Target, an element excision factor XisI family protein from an unclassified Hymenobacter (possibly a single domain of it): MEPLATWQQAIRSVLTLPPTAAYAVPELREVLLEDVTHNRFLVVRTGWFNGQNFYAVIQDVELRDGYVWIHRNNTEHDLSEELTEAGIAAEKIVLATLAPEQRLAS

Starting design, a 91-residue minibinder: MKIKEIVEKIKNGEMSLEFLALEGGALYSAVVYERRGKIYAALYKFSKNDVEVVAMVKLKSDEKAEKFVEKLLGLKEYTKEKFLKIIKEFQ

Backbone model:
């Protein structure tokens, strides 16, 4: 089993985003939030545009019980594939949004 | 900044571009960005407490990325429909 810190770094490397767009509105930010105690990693978009407040979780990943749980991936990118490329074995990656009975066949 | 320079910075992970349109209480974000060595364009819809991907395209060459960026920069008005039209043109 690989060290916990190695898996945390792999997750960070996949979820880290490039610097914000040159045309971005500074009041809208996208940030990686990490709870190292509970090993939960969130990419959120938050802020204001034209008098309206927006708050959305883009990606949500949890390291628990020797598995990487994908709770949310509202992107067109295959997060499982990216995590595998970053060194996490595919059989250790679980789509948390599948009902528990759906995971049994895997 | 020249279009070629913009695309070079995107390709190198130094920046991304974002264009915004607010329609019907939803924020539509057209973004051009680099991810794991490739250039993409995507249209996101942000509503109340949610986000969904409306469309995406991989821009497989510098020339395609430059043309895509040129079309976005040339828009006189930012709308969901105009963003989507450009993305679909490059799919």
């Amino acid at each position: 089993m690989e060290p916990l810190a190695t898996w945390q770094q792999a997750i960070r490397s996949v979820l880290t985003l490039p610097p914000t767009a040159a045309y971005a509105v500074p009041e809208l930010r996208e940030v990686l939030l990490e709870d190292v105690t509970h090993n939960r990693f969130l990419v959120v978009r938050t802020g204001w545009f034209n008098g309206q407040n927006f708050y959305a979780v883009i990606q949500d990943v949890e390291l628990r019980d020797g598995y990487v749980w994908i709770h949310r991936n509202n992107t067109e990118h295959d997060l499982s594939e990216e995590l595998t490329e970053a060194g996490i074995a595919a059989e250790k990656i679980v789509l948390a949004t599948l009902a528990p009975e759906q995971r049994l066949a895997s | 900044m020249k279009i070629k320079e913009i695309v070079e910075k995107i390709k190198n992970g130094e920046m991304s571009l974002e264009f915004l349109a607010l329609e019907g209480g939803a924020l539509y974000s057209a973004v051009v960005y680099e991810r794991r060595g490739k250039i993409y364009a995507a249209l996101y819809k942000f509503s109340k407490n949610d986000v969904e991907v409306v469309a995406m395209v991989k821009l497989k060459s510098d020339e395609k990325a430059e043309k895509f960026v040129e079309k976005l920069l040339g828009l006189k008005e930012y709308t969901k429909e105009k963003f989507l039209k450009i993305i679909k043109e490059f799919q």

The site on the target ran from a loop (Pro18 to Val25), across a sheet bearing Arg45, Phe49, Phe54, Ala56 and Ile58, to a polar region comprising Arg72, the loop from Asn74 to His77, and the helical residues Glu82 and Glu85. The starting binder met it mainly with the strands and loops of its own sheet. All structures were modelled, so every effect on binding described here is a prediction and not a measurement.

Each step made two substitutions in the binder and was compared with the working design, the best-scoring sequence up to that point.

## Step 1: positions 14 and 27

Changing Glu14 to Asp and Leu27 to Asp gave a variant that scored below the starting design. Glu14, in a loop, had only grazed target Pro19, whereas Leu27, on the second strand, had packed against target Phe49 and Phe54. The variant could not be placed reliably on the target, so its contacts were unknown. A short, charged side chain facing two aromatic rings was the likelier liability. Neither substitution was kept.

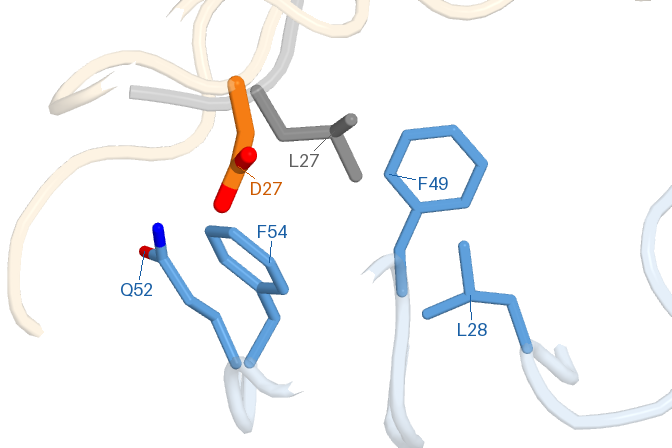
Leu27 to Asp is shown near target Phe49 and Phe54, with the variant laid onto the earlier pose, the old side chain in gray, the new one in orange and target residues in blue. In every panel, a dashed line is a polar contact in that particular model; the discussion ignores those that don't recur across predictions.

## Step 2: positions 20 and 51

Leu20 to Met with Val51 to Ile scored level with the working design. On the first strand, Met20 kept the contact with target Phe49 and exchanged Val25 for Pro26 and Leu28. On the fourth, Ile51 still packed against target Ala56 and Ile58 and held the backbone hydrogen bond to Asn74, though it no longer packed on that residue. Binder Phe46 picked up further contacts, without net benefit. Both positions appeared to tolerate a similar hydrophobic residue, and the working design was unchanged.

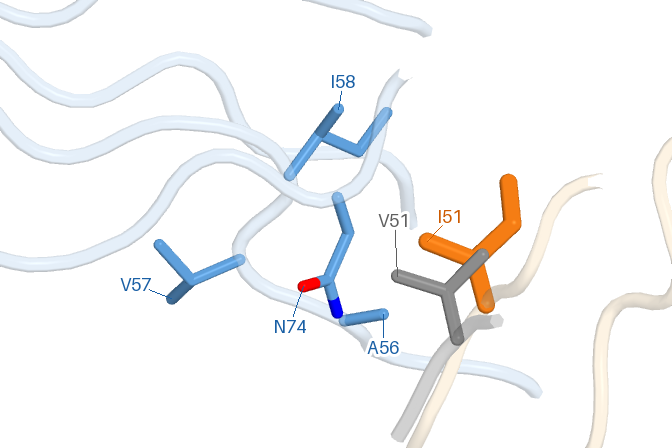
Val51 to Ile is shown with target Ala56, Val57, Ile58 and Asn74.

## Step 3: positions 44 and 64

With Tyr44 to Arg and Lys64 to Leu, the binder scored above the working design. Tyr44, on the third strand, had made only glancing contact with target Asn74 and Thr75, while Arg44 formed a salt bridge with target Glu76. Binder Phe19 also came to pack against target Tyr23. Position 64, in the second helix, had no persistent target contact in either form. The new charge pair was the more evident explanation, although the substitutions were not separated. Both were carried forward.

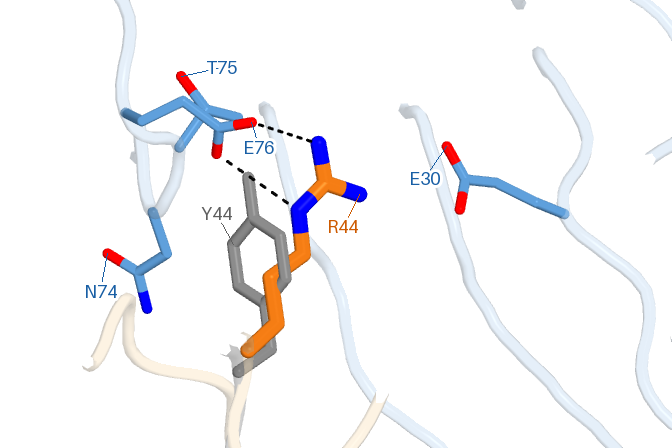
Tyr44 to Arg is shown with target Glu30, Asn74, Thr75 and Glu76.

## Step 4: positions 18 and 51

The combination of Glu18 to Thr and Val51 to Ile scored below the working design and was discarded. Glu18, on the first strand, had formed a salt bridge with target Arg45 and a backbone hydrogen bond with Ala22. Thr18 made neither and rested against target Ala24. Neighbouring binder residues lost contacts with target Ala22 and Tyr23, and binder Arg44 now lay near the like-charged Arg45. Ile51 kept its main contacts and had been tolerated in step 2, which pointed to position 18 as the probable cause.

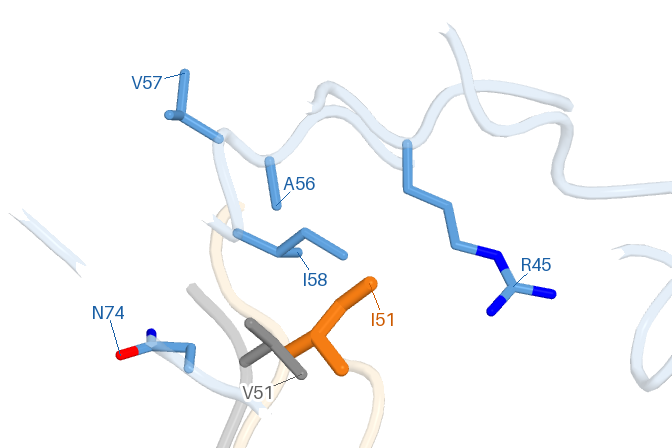
Val51 to Ile is shown with target Arg45, Ala56, Ile58 and Asn74.

## Step 5: positions 13 and 18

Gly13 to Ala and Glu18 to Tyr produced a score far below that of the working design. Loop residue 13 gave up only a marginal contact with target Pro19. Tyr18 lay against target Ala21 and Ala24 but lost the Arg45 salt bridge and the backbone bond to Ala22, which binder Ser16 also stopped bonding to. Aromatic packing seemed a poor replacement for these polar links, though removing a flexible glycine may have added strain. The pair was dropped.

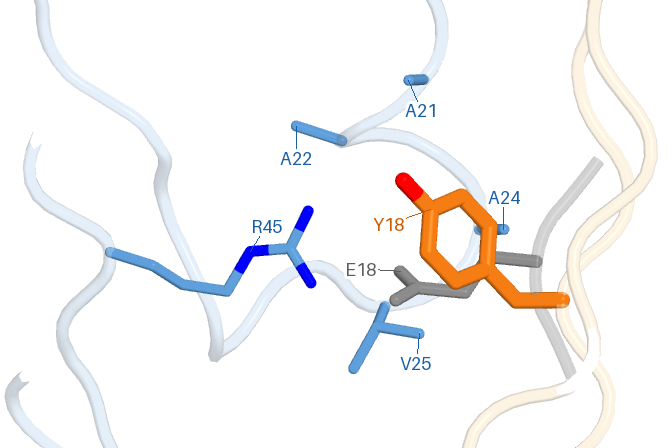
Glu18 to Tyr is shown with target Ala21, Ala22, Ala24 and Arg45.

## Step 6: positions 20 and 27

A variant carrying Leu20 to Ala and Leu27 to Glu scored far below the working design and was not retained. Ala20 was too short to reach target Val25 and Phe49, and only brushed Ala24 and Pro26. Glu27 still lay against target Phe49 and Phe54, but brought a carboxylate to a nonpolar surface. Contacts along the target loop rearranged as well. Either the lost packing or the cost of stripping water from the charge could have accounted for the decline.

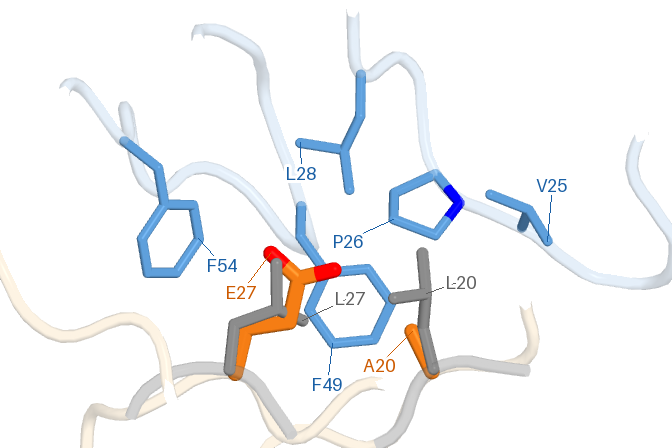
Leu27 to Glu and Leu20 to Ala are shown with target Val25, Pro26, Leu28, Phe49 and Phe54.

## Step 7: positions 15 and 24

Met15 to Leu and Gly24 to Asp left the score essentially unchanged. Met15 had packed against target Ala22, whereas Leu15 only skimmed Pro19, Thr20 and Ala22. Position 24 had no lasting target contact before or after. Both loop positions appeared peripheral, and the working design stood.

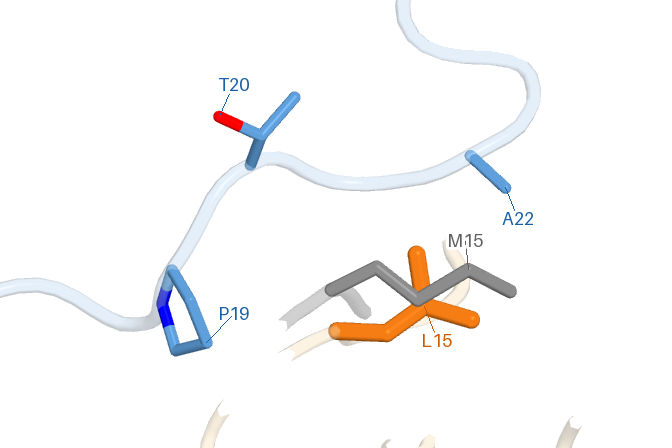
Met15 to Leu is shown with target Pro19, Thr20 and Ala22.

## Step 8: positions 44 and 50

Arg44 to His together with Asp50 to Leu scored on a par with the working design, which was retained. His44 replaced the salt bridge to target Glu76 with a hydrogen bond. Asp50, on the fourth strand, had paired with target Arg72 and hydrogen bonded to Asn74, while Leu50 made only slight contact with Ala56. Binder Val51 also lost its backbone bond to Asn74. The contacts did not explain why these losses cost so little, but neither salt bridge appeared indispensable.

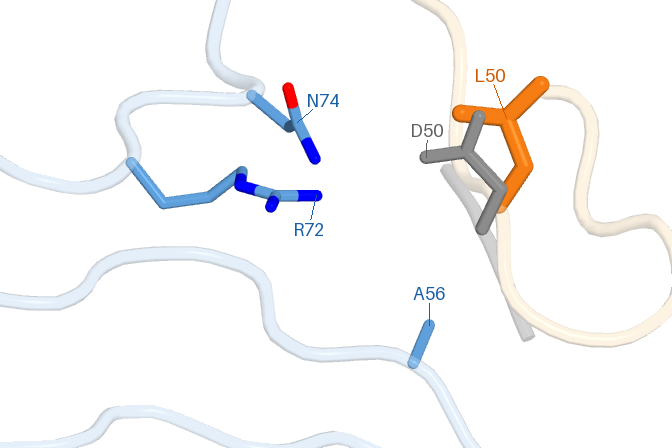
Asp50 to Leu is shown with target Ala56, Arg72 and Asn74.

## Step 9: positions 27 and 35

After Leu27 to Ile and Arg35 to Glu, the score fell far below that of the working design. No dependable model of the complex emerged. Arg35, on the second strand, had hydrogen bonded to the backbone of target Val14, packed against His77 and formed a salt bridge with Glu82. A glutamate there would be expected to repel Glu82, making it the stronger suspect, although the branching of Ile27 might also have fitted target Phe49 and Phe54 poorly. Both substitutions were discarded.

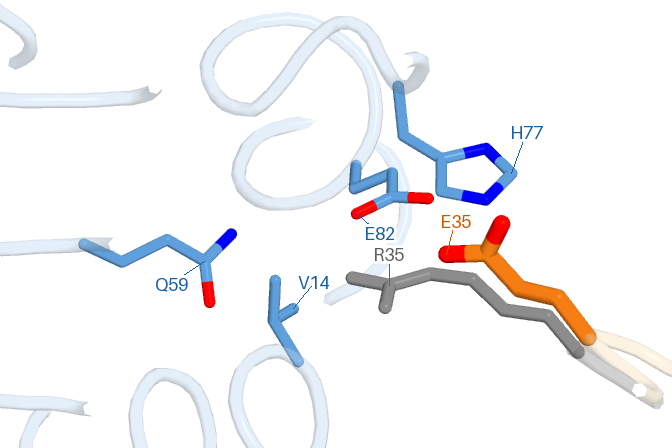
Arg35 to Glu is shown near target Val14, His77 and Glu82, with the variant laid onto the earlier pose.

## Step 10: positions 14 and 16

Glu14 to Tyr with Ser16 to Ile scored below the working design. Like the glutamate, Tyr14 scarcely reached target Pro19. Ser16, in the same loop, had hydrogen bonded to the backbone of target Pro19 and Ala22 and packed against Ala21. Ile16 packed against target Pro18 and Ala21 but made neither bond. A small polar residue probably suited this exposed stretch of backbone better, and the variant was set aside.

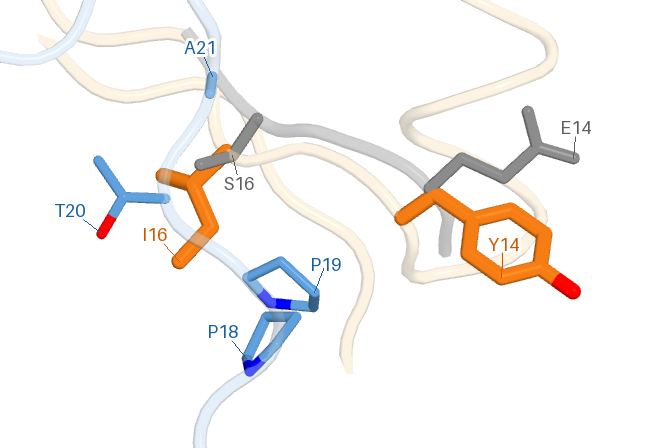
Ser16 to Ile and Glu14 to Tyr are shown with target Pro18, Pro19, Thr20 and Ala21.

## Step 11: positions 40 and 51

Tyr40 to Leu and Val51 to Glu made no appreciable difference to the score and were not adopted. On the third strand, Leu40 largely gave up the tyrosine's packing against target His77. Glu51 lost packing against target Ala56 and Asn74, but kept the Ile58 contact and the backbone bond to Asn74, and added a salt bridge with Arg45. The new charge pair may have offset the lost packing.

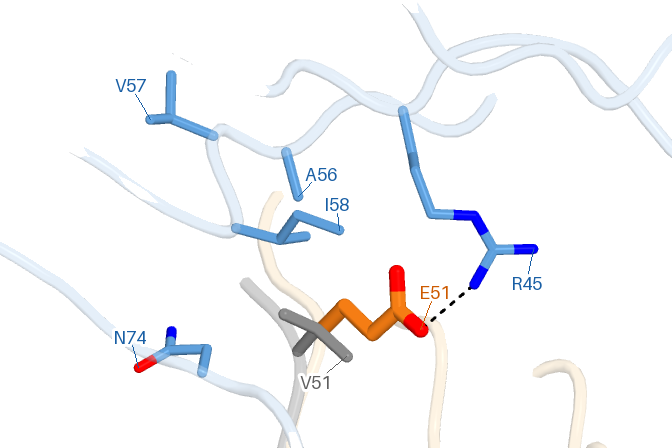
Val51 to Glu is shown with target Arg45, Ala56, Ile58 and Asn74.

## Step 12: positions 16 and 44

The binder with Ser16 to Val and Arg44 to Tyr scored below the working design, which stayed in place. Val16 packed against target Pro18 and made a backbone bond with Ala21, but lost the bonds to Pro19 and Ala22, as Ile16 had. Tyr44, the starting residue, formed a hydrogen bond with target Glu76 in place of the salt bridge. The result agreed with both step 3 and step 10, so either substitution could have contributed.

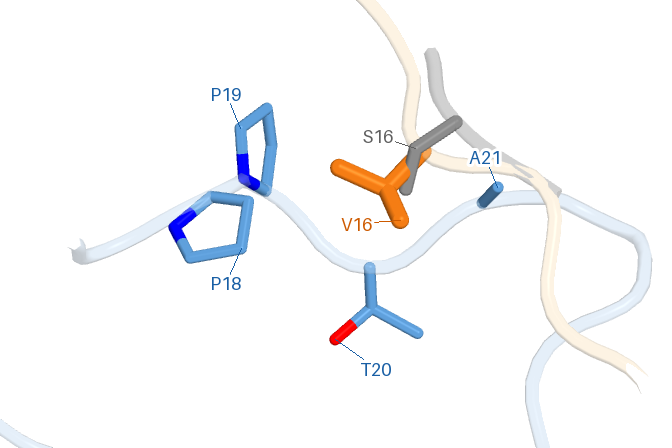
Ser16 to Val is shown with target Pro18, Pro19, Thr20 and Ala21.

## Step 13: positions 18 and 50

Glu18 to Thr, paired with Asp50 to Ala, scored below the working design and was dropped. Thr18 again traded its links to target Arg45 and Ala22 for packing against Ala24, and Ala50 lost the bonds to target Arg72 and Asn74. New contacts, including binder Ser29 with target Arg45 and binder Arg44 with target Glu30, did not compensate. Because removing Asp50 had been tolerated in step 8, the loss of Glu18 was the more plausible cause.

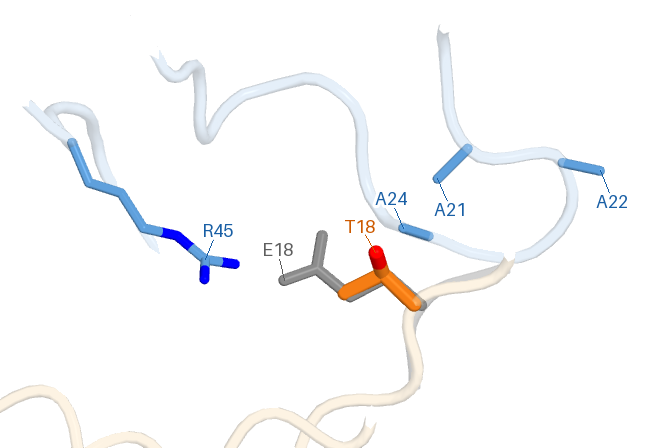
Glu18 to Thr is shown with target Ala21, Ala22, Ala24 and Arg45.

## Step 14: positions 31 and 56

Val31 to Lys and Met56 to Tyr gave a variant that scored far above the working design. Val31, on the second strand, had made no consistent target contact, and Lys31 lay close to target Arg45, a pairing that would normally be repulsive. Tyr56, on the fourth strand, packed against target Glu76 as the methionine had. These contacts did not explain the gain. The ring may have supplied a broader, more rigid surface, or the lysine may have suited the largely acidic surroundings, but neither was tested alone. Both were carried forward.

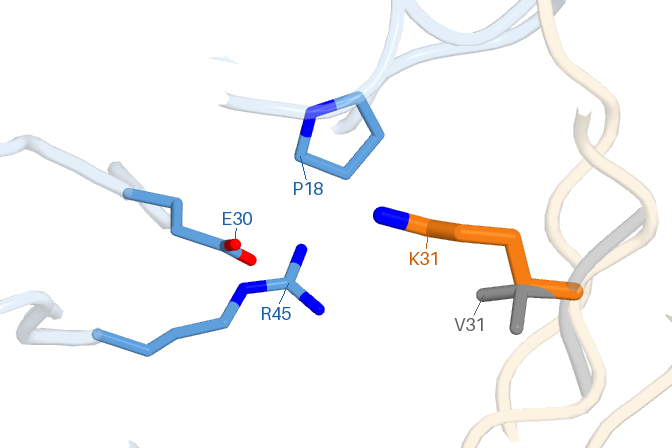
Val31 to Lys is shown with target Pro18, Glu30 and Arg45.

## Step 15: positions 44 and 48

With Arg44 to Leu and Lys48 to Glu, the design scored far below the working design and was not kept. Leu44 lost the salt bridge and hardly contacted target Glu76. Loop residue 48 held its backbone hydrogen bond with target Tyr55 in both forms. Unlike arginine or histidine, leucine could offer Glu76 no polar partner, which probably mattered. The pair also made the binder more negative against a site rich in glutamates.

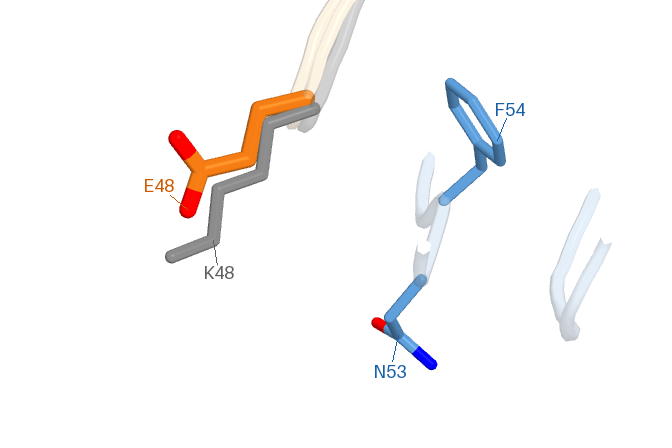
Lys48 to Glu is shown with target Asn53 and Phe54.

## Step 16: positions 33 and 35

Tyr33 to Met with Arg35 to Gln scored below the working design. Tyr33, on the second strand, had hydrogen bonded to target Glu76 and His77 and packed against the histidine, whereas Met33 contacted Pro18 instead. Gln35 kept the bond to the backbone of target Val14 and the His77 contact, but only packed against Glu82, with no salt bridge. Both substitutions removed polar links to the same region, and their effects could not be separated. Neither was retained.

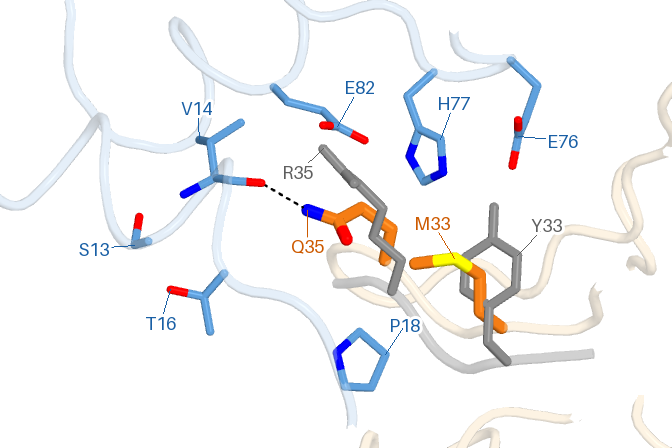
Arg35 to Gln and Tyr33 to Met are shown with target Val14, Pro18, Glu76, His77 and Glu82.

## Final design

The best design came from step 14 and carried Tyr44 to Arg, Lys64 to Leu, Val31 to Lys and Met56 to Tyr. It scored far above the starting design, and its interface was predicted with confidence.

Final sequence: MKIKEIVEKIKNGEMSLEFLALEGGALYSAKVYERRGKIYAALRKFSKNDVEVVAYVKLKSDELAEKFVEKLLGLKEYTKEKFLKIIKEFQ

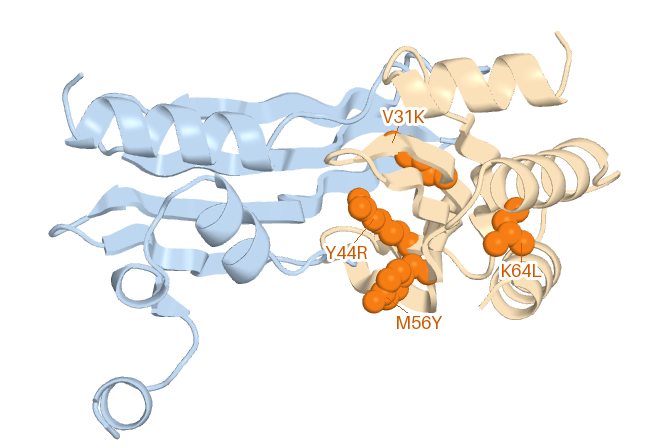
The whole final complex is shown with the target in pale blue, the binder in pale orange and the side chains that differ from the start as orange spheres.

## What the target favored

Because substitutions came in pairs, preferences at single positions remained inferences. Along the target's Pro18 to Val25 loop, the predictions favored a small hydrogen-bonding residue at binder position 16 and glutamate at 18, where it could also reach target Arg45. Against the aromatic patch of target Phe49 and Phe54, they favored substantial hydrophobic side chains, with leucine or methionine at 20 and leucine at 27. Binder Leu22 and Phe46 added nonpolar packing but were never varied.

Around target Glu76, His77 and Glu82, the predictions favored hydrogen-bond donors and positive charge: tyrosine at binder position 33, arginine at 35, and arginine or possibly histidine at 44. Lys31 and Tyr56 were favored as a pair. Binder positions 15, 24, 40, 50 and 51 appeared more forgiving.

The changes to avoid, on these predictions, were acidic or very small residues facing the aromatic patch, branched hydrophobic residues at 16, loss of the carboxylate at 18, and acidic or purely nonpolar replacements for the side chains that bonded to target Glu76 and Glu82.